The target is a MarR family transcriptional regulator from Anaerostipes.

Target sequence: MNQEREIGTRFKHIHDKFTQHMNQKLRCLNVTYSQMELLLFLAEHQDRKITQKDIGEFMKVKHSTVIGILRRLEAKGFLYCVVDEENKRCRNVILTQKGLGLKCEMEAHRREEEQRIRRALSEEDSHKLYELLGKVLESLE

Starting minibinder sequence: MTETQELLELLRRFIADSDRELEALRAEYAATGDDETLSAIIFVQNERRATREILEDLAAKAKREEEAQ

Structure prediction before any mutation:
């Protein structure tokens, strides 16, 4: 069978284009797509303490990678890390006002890209696609 | 140094840091073949590319502002 018709190849192309488009939209904010995801995670969980371990679980990445992305965001002034007084092996990650100030624009860009996907499909097909992708994801876990 | 120039220098440093990170990760992968290390290499490569695009856009903006003076 032609490799170009494989579902897996299509996933790769969609992922590459989606991330490329998101990074393009985010350049004016001086953040990458991955940095946006981390910042929005923090902004959406301001009601509780978020540790570096929590971020690793959220992003599904190696701990050293988490440390690297946090260091970059801290140097840009979007967040800072502090030792947890109750568990000194843990570091809490806290948004600054500068980091929180990006929330609305980052959410708007995420919504625009979601709408771009949905406009390519009928409402029924969008719902069906979401369900089918869920089944595929479950089979790969 | 201007705020824009400070950000440019910071982004250049991040790219240099990424190059060192990739060197270390590639050596680790060659020794272990670990899939988690391969995933980290891919992640850092993508972050470096996105960061370079921010740097290039910011540098072009800074040049236009300099020429307008």
């Amino acid at each position: 069978m032609n490799q170009e018709r494989e579902i897996g190849t299509r996933f790769k192309h969609i992922h590459d284009k989606f991330t490329q488009h998101m990074n393009q939209k985010l350049r004016c904010l001086n953040v990458t797509y991955s940095q946006m995801e981390l910042l929005l995670f923090l902004a959406e969980h301001q009601d509780r303490k978020i540790t570096q371990k929590d971020i690793g679980e959220f992003m599904k990445v190696k701990h050293s990678t988490v440390i690297g992305i946090l260091r970059r965001l801290e140097a840009k002034g979007f967040l800072y890390c502090v030792v947890d007084e109750e568990n000194k092996r843990c570091r809490n990650v806290i948004l600054t006002q500068k980091g929180l100030g990006l929330k609305c624009e980052m959410e708007a860009h995420r919504r625009e890209e979601e709408q771009r996907i949905r406009r390519a499909l009928s409402e029924e097909d969008s719902h069906k696609l979401y369900e089918l992708l869920g089944k595929v994801l479950e089979s790969l876990e | 140094m201007t705020e824009t120039q400070e950000l440019l220098e910071l982004l250049r440093r991040f790219i240099a840091d990424s190059d060192r990170e990739l060197e270390a990760l590639r050596a680790e992968y060659a020794a272990t073949g670990d899939d988690e290390t391969l995933s980290a290499i891919i992640f850092v490569q993508n972050e470096r590319r996105a960061t370079r695009e921010i740097l290039e856009d910011l540098a072009a903006k800074a040049k236009r502002e300099e020429e307008a003076q």

All structures and binding effects described here were predicted by computation, not measured in the laboratory.

The mutant A50M/D57E was predicted to be severely damaging. On the binder's second helix, Ala50 had packed against target Thr32, and Asp57 against target Arg27. The mutant could not be placed reliably on the target. Methionine may have crowded a space suited to alanine, but the two mutations were not separated.

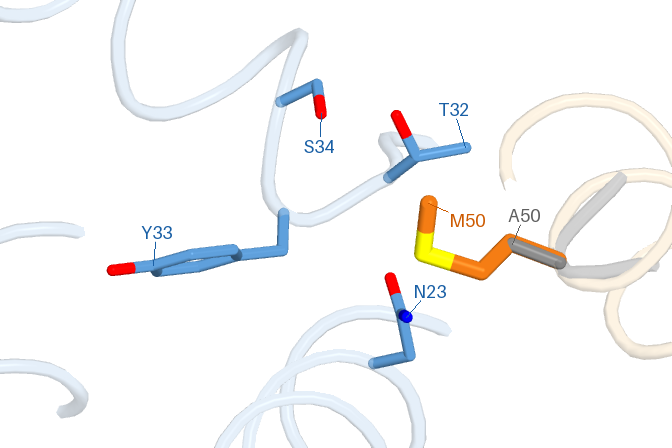
A50M overlaid on the parent pose near target Asn23, Thr32, Tyr33 and Ser34, with the old side chain gray, the new one orange and target residues blue. The close-ups each come from a single predicted structure, whose polar contacts are dashed; the text follows the consensus of the predictions, so the two can differ.

Predicted binding was improved by E6Q/R13F, which became the parent sequence. Neither position, both on the first helix, touched the target consistently before or after. However, binder Asp17 gained salt bridges to target Arg71 and Arg72. The effect may have been indirect, perhaps because removing Arg13 freed Asp17, one helical turn away.

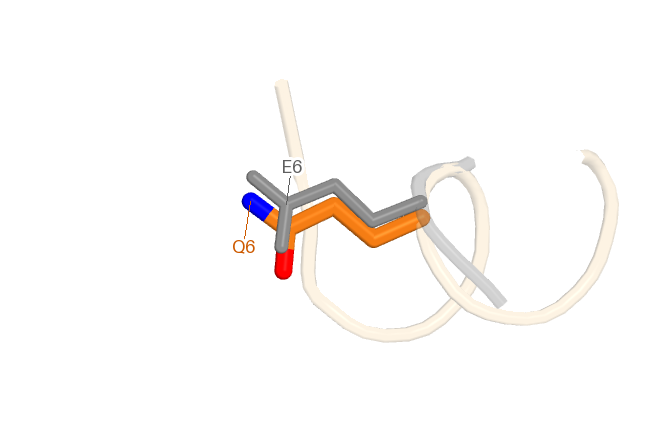
E6Q, with no target residue close enough to be drawn.

L11W/E47H was strongly disfavored by the calculation. Binder Leu11 had only grazed target Lys76, whereas Glu47 had hydrogen-bonded to target Thr32 and Ser34. No dependable complex emerged. Histidine probably could not reproduce the way a carboxylate accepts bonds from two hydroxyl groups, although the bulky tryptophan may also have interfered.

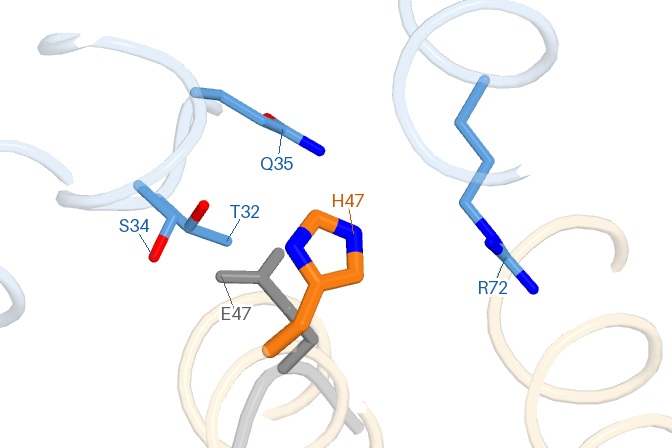
E47H overlaid on the parent pose near target Thr32, Ser34, Gln35 and Arg72.

With E36K/E53Y, predicted binding was reduced. Binder Tyr53 still lay against target Arg27, but the salt bridge made by Glu53 was gone. Position 36 brushed target Lys62 as either glutamate or lysine. Both mutations removed negative charge near basic target residues, a plausible reason for the decline.

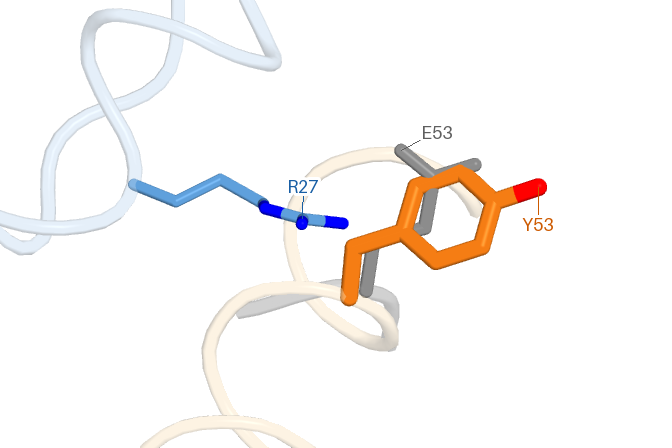
E53Y beside target Arg27.

The single mutation E28L was predicted to be highly damaging. Glu28, on the binder's first helix, had formed a salt bridge with Lys62 in a target loop. Leucine cannot pair with a charge, and the binding mode became uncertain, suggesting that this bridge helped anchor the binder.

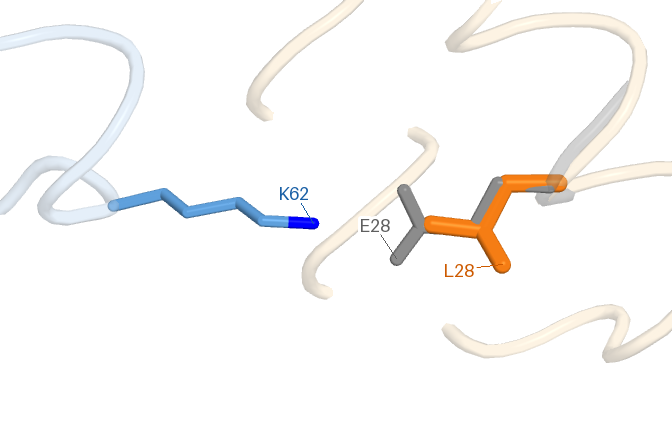
E28L overlaid on the parent pose beside target Lys62.

D17L/E28T also greatly reduced predicted binding and left no well-defined complex. It removed the salt bridges from binder Asp17 to target Arg71 and Arg72, along with that from Glu28 to Lys62. Since replacing Glu28 alone had already been harmful, the cost of losing Asp17 could not be judged.

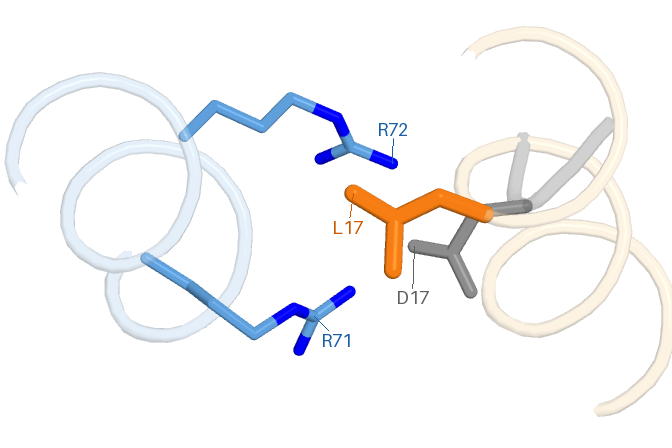
D17L overlaid on the parent pose beside target Arg71 and Arg72.

The calculation strongly disfavored L10Y/L11D. Binder Leu10 had rested on target Ala75 and Lys76; tyrosine kept only Ala75, while Asp11 formed a new salt bridge to Lys76. Elsewhere, binder Glu21, Leu25 and Ala50 gained contacts with target Thr65, Lys62 and Asn23, respectively. However, Leu7 lost target Asn30, Phe14 lost Ala75, and Ser18 lost its hydrogen bond to Arg72. The binder appeared to have shifted, and the new contacts evidently did not compensate.

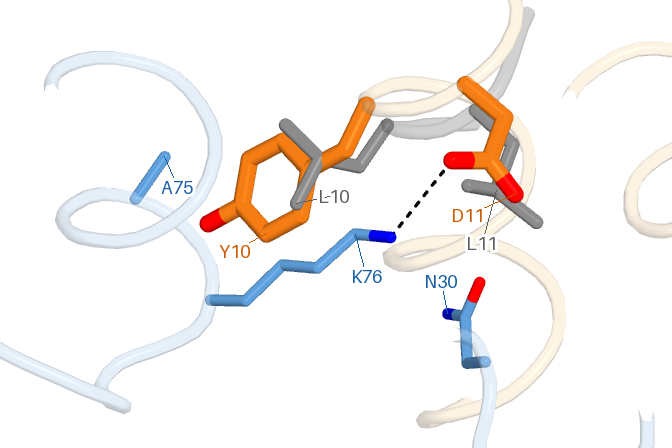
L10Y and L11D near target Asn30, Ala75 and Lys76.

Predicted binding fell sharply with E47L/L58A. On the binder's second helix, Leu58 had made only marginal contact with target Asn30, so the lost hydrogen bonds from Glu47 to Thr32 and Ser34 were the likelier cause. The model found no convincing placement, and a loss of helix packing by Leu58 could not be excluded.

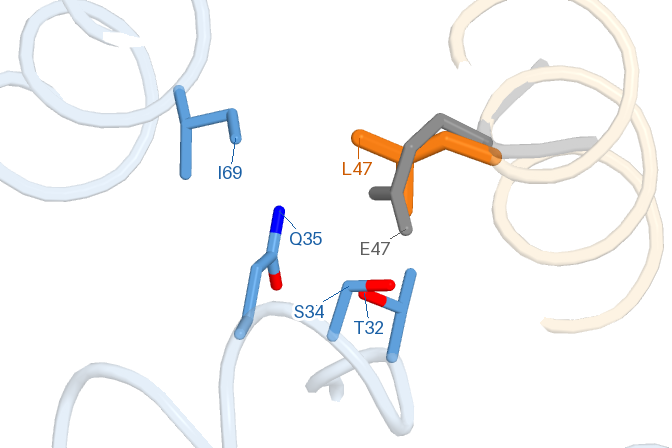
E47L overlaid on the parent pose near target Thr32, Ser34, Gln35 and Ile69.

A40I/F43M was predicted to be very damaging, leaving the binder's position unresolved. Binder Ala40 had packed against target Lys62, and Phe43 against Ser34, Met59, Val61 and Thr65. A branched isoleucine may not have fitted where alanine sat so near the target, though this mutant alone could not apportion the loss.

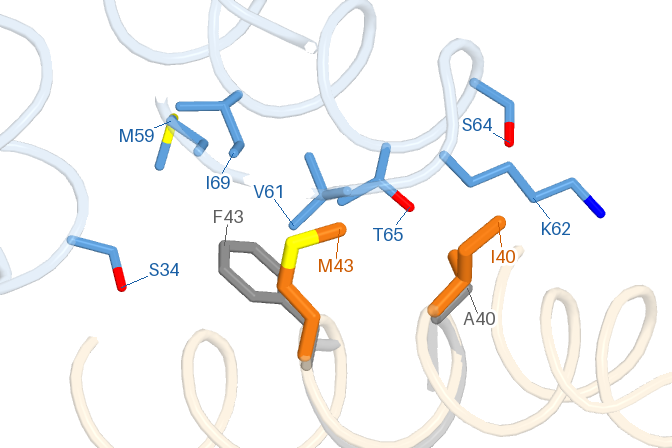
A40I and F43M overlaid on the parent pose near target Ser34, Met59, Val61, Lys62, Thr65 and Ile69.

L7S/D57E was heavily disfavored by the calculation. Binder Leu7 had packed against target Asn30, and Asp57 against Arg27, but no reliable pose remained to show the new contacts. Serine offers little nonpolar surface and supports a helix less well than leucine, either of which might have mattered.

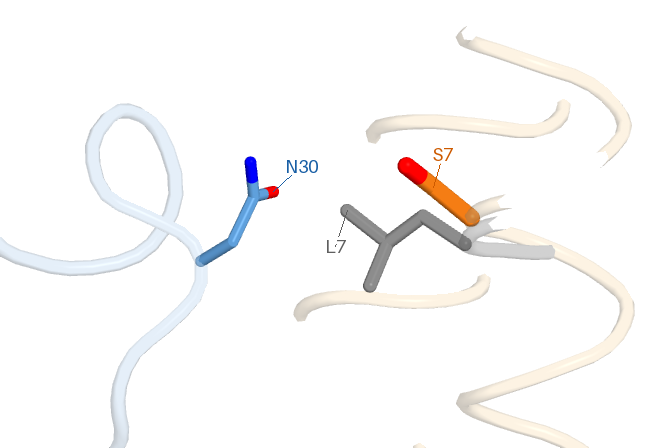
L7S overlaid on the parent pose beside target Asn30.

S18Y/D57E was predicted to be advantageous and became the new parent sequence. Binder Tyr18 kept the hydrogen bond that serine had made to target Arg72 and added packing against it, as aromatic rings often do with arginine. Glu57, one methylene longer than aspartate, gained a salt bridge to target Arg27. Either could have supplied the benefit. The result also suggested that A50M and L7S, rather than D57E, had caused the earlier losses.

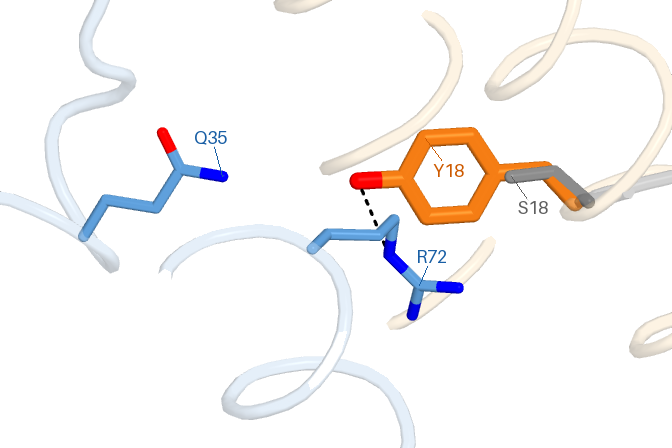
S18Y near target Gln35 and Arg72.

For E28I/E47K, predicted binding was greatly reduced, and the complex was poorly defined. Binder Glu28 could no longer pair with target Lys62, and the carboxylate that bonded to Thr32 and Ser34 was replaced by a positive group. Two polar anchors had probably been lost at once.

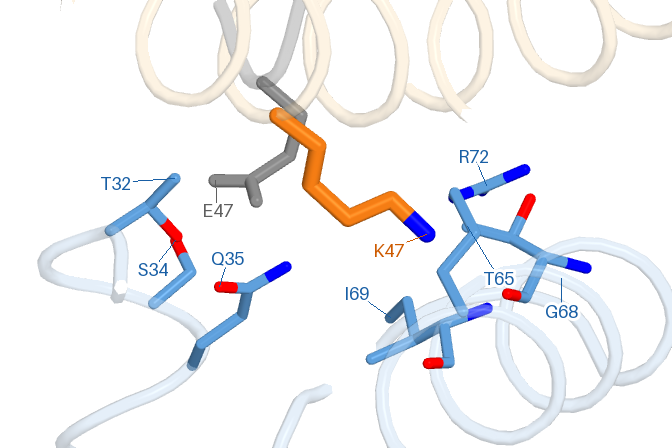
E47K overlaid on the parent pose near target Thr32, Ser34, Gln35 and Arg72.

L7T/F43M was predicted to be tolerated, with binding about unchanged, and was not carried forward. Binder Thr7 only skimmed target Asn30. Met43 retained Val61 and Ile69 but lost the contacts of phenylalanine with Ser34, Met59 and Thr65. This partly nonpolar patch apparently accepted another hydrophobic residue, pointing to A40I as the earlier problem. Why threonine at position 7 fared better than serine had was not clear from the contacts.

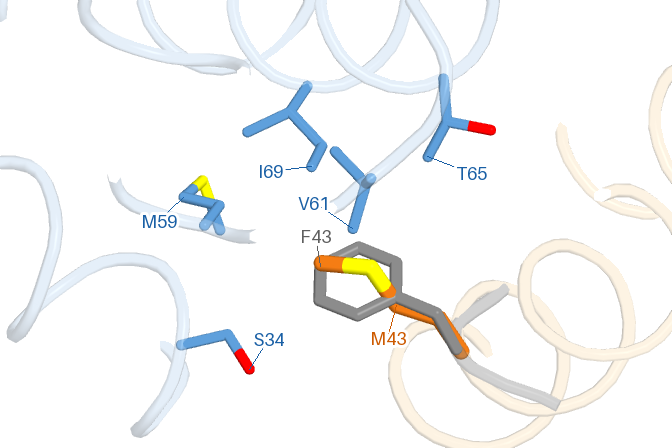
F43M near target Ser34, Met59, Val61, Thr65 and Ile69.

The calculation favored F14I, which was adopted into the parent sequence. On the binder's first helix, Phe14 had packed against target Arg72, Ala75 and Lys76. Isoleucine kept Arg72 and Lys76 but not Ala75, and binder Leu7 lost its contact with Asn30. These losses did not explain the improvement; the smaller side chain may simply have fitted the target helix better.

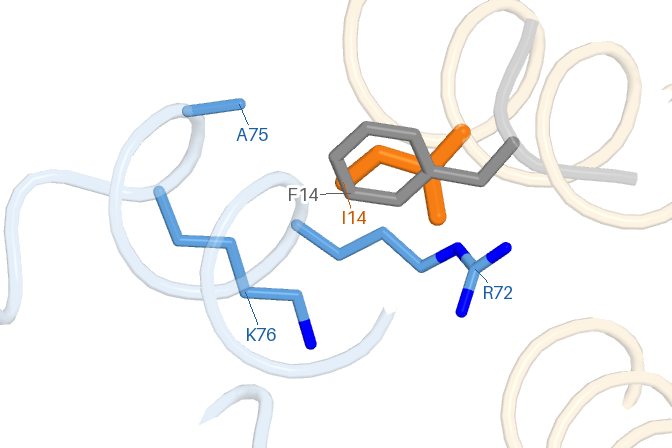
F14I beside target Arg72, Ala75 and Lys76.

E21V/E36K was predicted to be severely damaging and gave no trustworthy pose. In the parent, binder Glu21 formed a salt bridge with target Arg72, and Glu36 packed against Lys62. Valine removed the bridge, while lysine put like charges together, so both mutations probably worked against this basic surface.

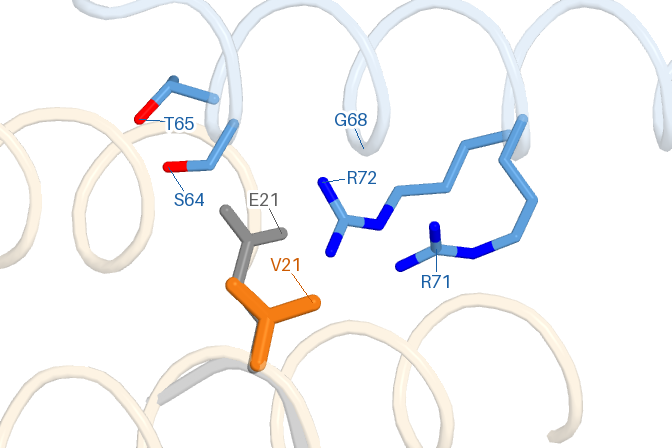
E21V overlaid on the parent pose near target Thr65, Gly68, Arg71 and Arg72.

Predicted binding dropped steeply with Y18D/E57Q, and the binder's placement became doubtful. Aspartate lacked the ring that binder Tyr18 had laid against target Arg72, and glutamine lacked the charge for the Glu57 salt bridge to Arg27. An additional acid near an arginine was therefore not enough to offset these changes.

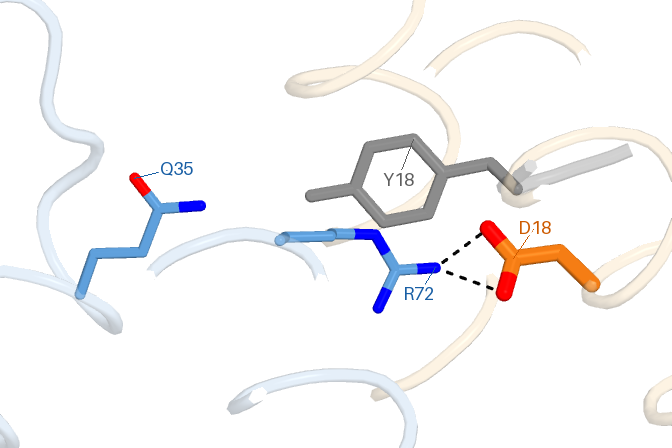
Y18D near target Gln35 and Arg72.

L25Q/E47N was strongly disfavored by the calculation, with no credible binding mode. Binder Leu25 had had little contact with target Lys62. Asparagine at position 47 could form hydrogen bonds, but being shorter and neutral, it probably could not match glutamate at target Thr32 and Ser34.

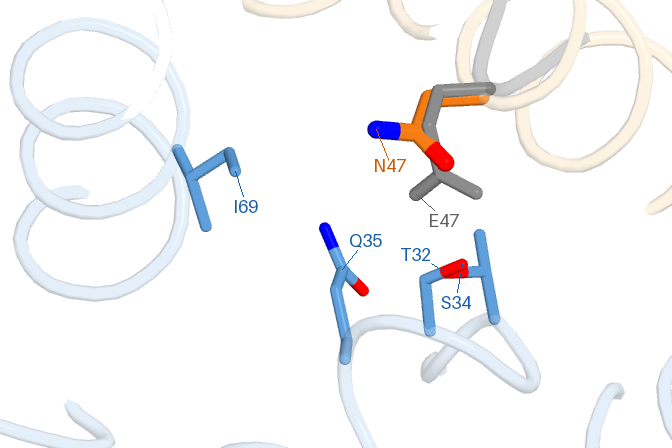
E47N overlaid on the parent pose near target Thr32, Ser34, Gln35 and Ile69.

The best design carried E6Q/R13F/F14I/S18Y/D57E. Its predicted binding was greatly improved over the starting design, and its interface was modelled with confidence.

Final sequence: MTETQQLLELLRFIIADYDRELEALRAEYAATGDDETLSAIIFVQNERRATREILEELAAKAKREEEAQ

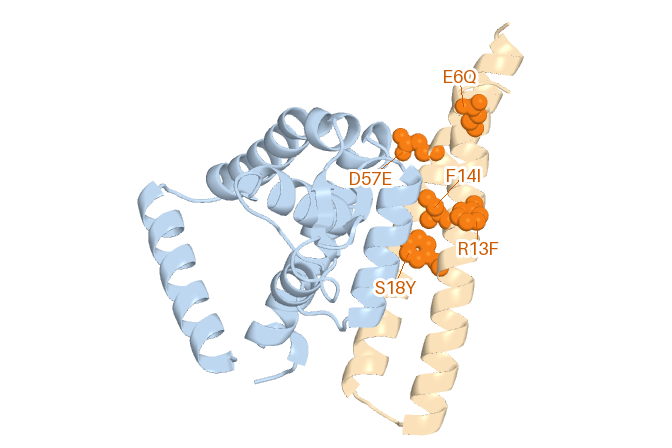
The final complex, with the target pale blue, the binder pale orange and the side chains that differ from the start as orange spheres.

Overall, the predictions favored a binder that met this target's basic residues with acidic side chains: Glu28 at target Lys62, Asp17 at Arg71 and Arg72, Glu21 at Arg72, and Glu53 and Glu57 at Arg27. The evidence was clearest for Glu28, the only one replaced alone. Glutamate was also preferred at binder position 47, facing target Thr32 and Ser34. Every mutant with histidine, leucine, lysine or asparagine there fared much worse, although each carried a second mutation.

Between these polar contacts, the calculations favored well-fitted packing. On the binder's first helix, this meant Leu10 against target Ala75 and Lys76, isoleucine rather than phenylalanine at position 14, and tyrosine at position 18 against Arg72. On the second, it meant phenylalanine or methionine at position 43 near target Ile69, with Ile54 resting on Arg27, Asn30 and Val31. The changes to avoid, by these predictions, were removing the interface carboxylates, placing lysine beside target Lys62 and, more tentatively, enlarging binder Ala40 or Ala50.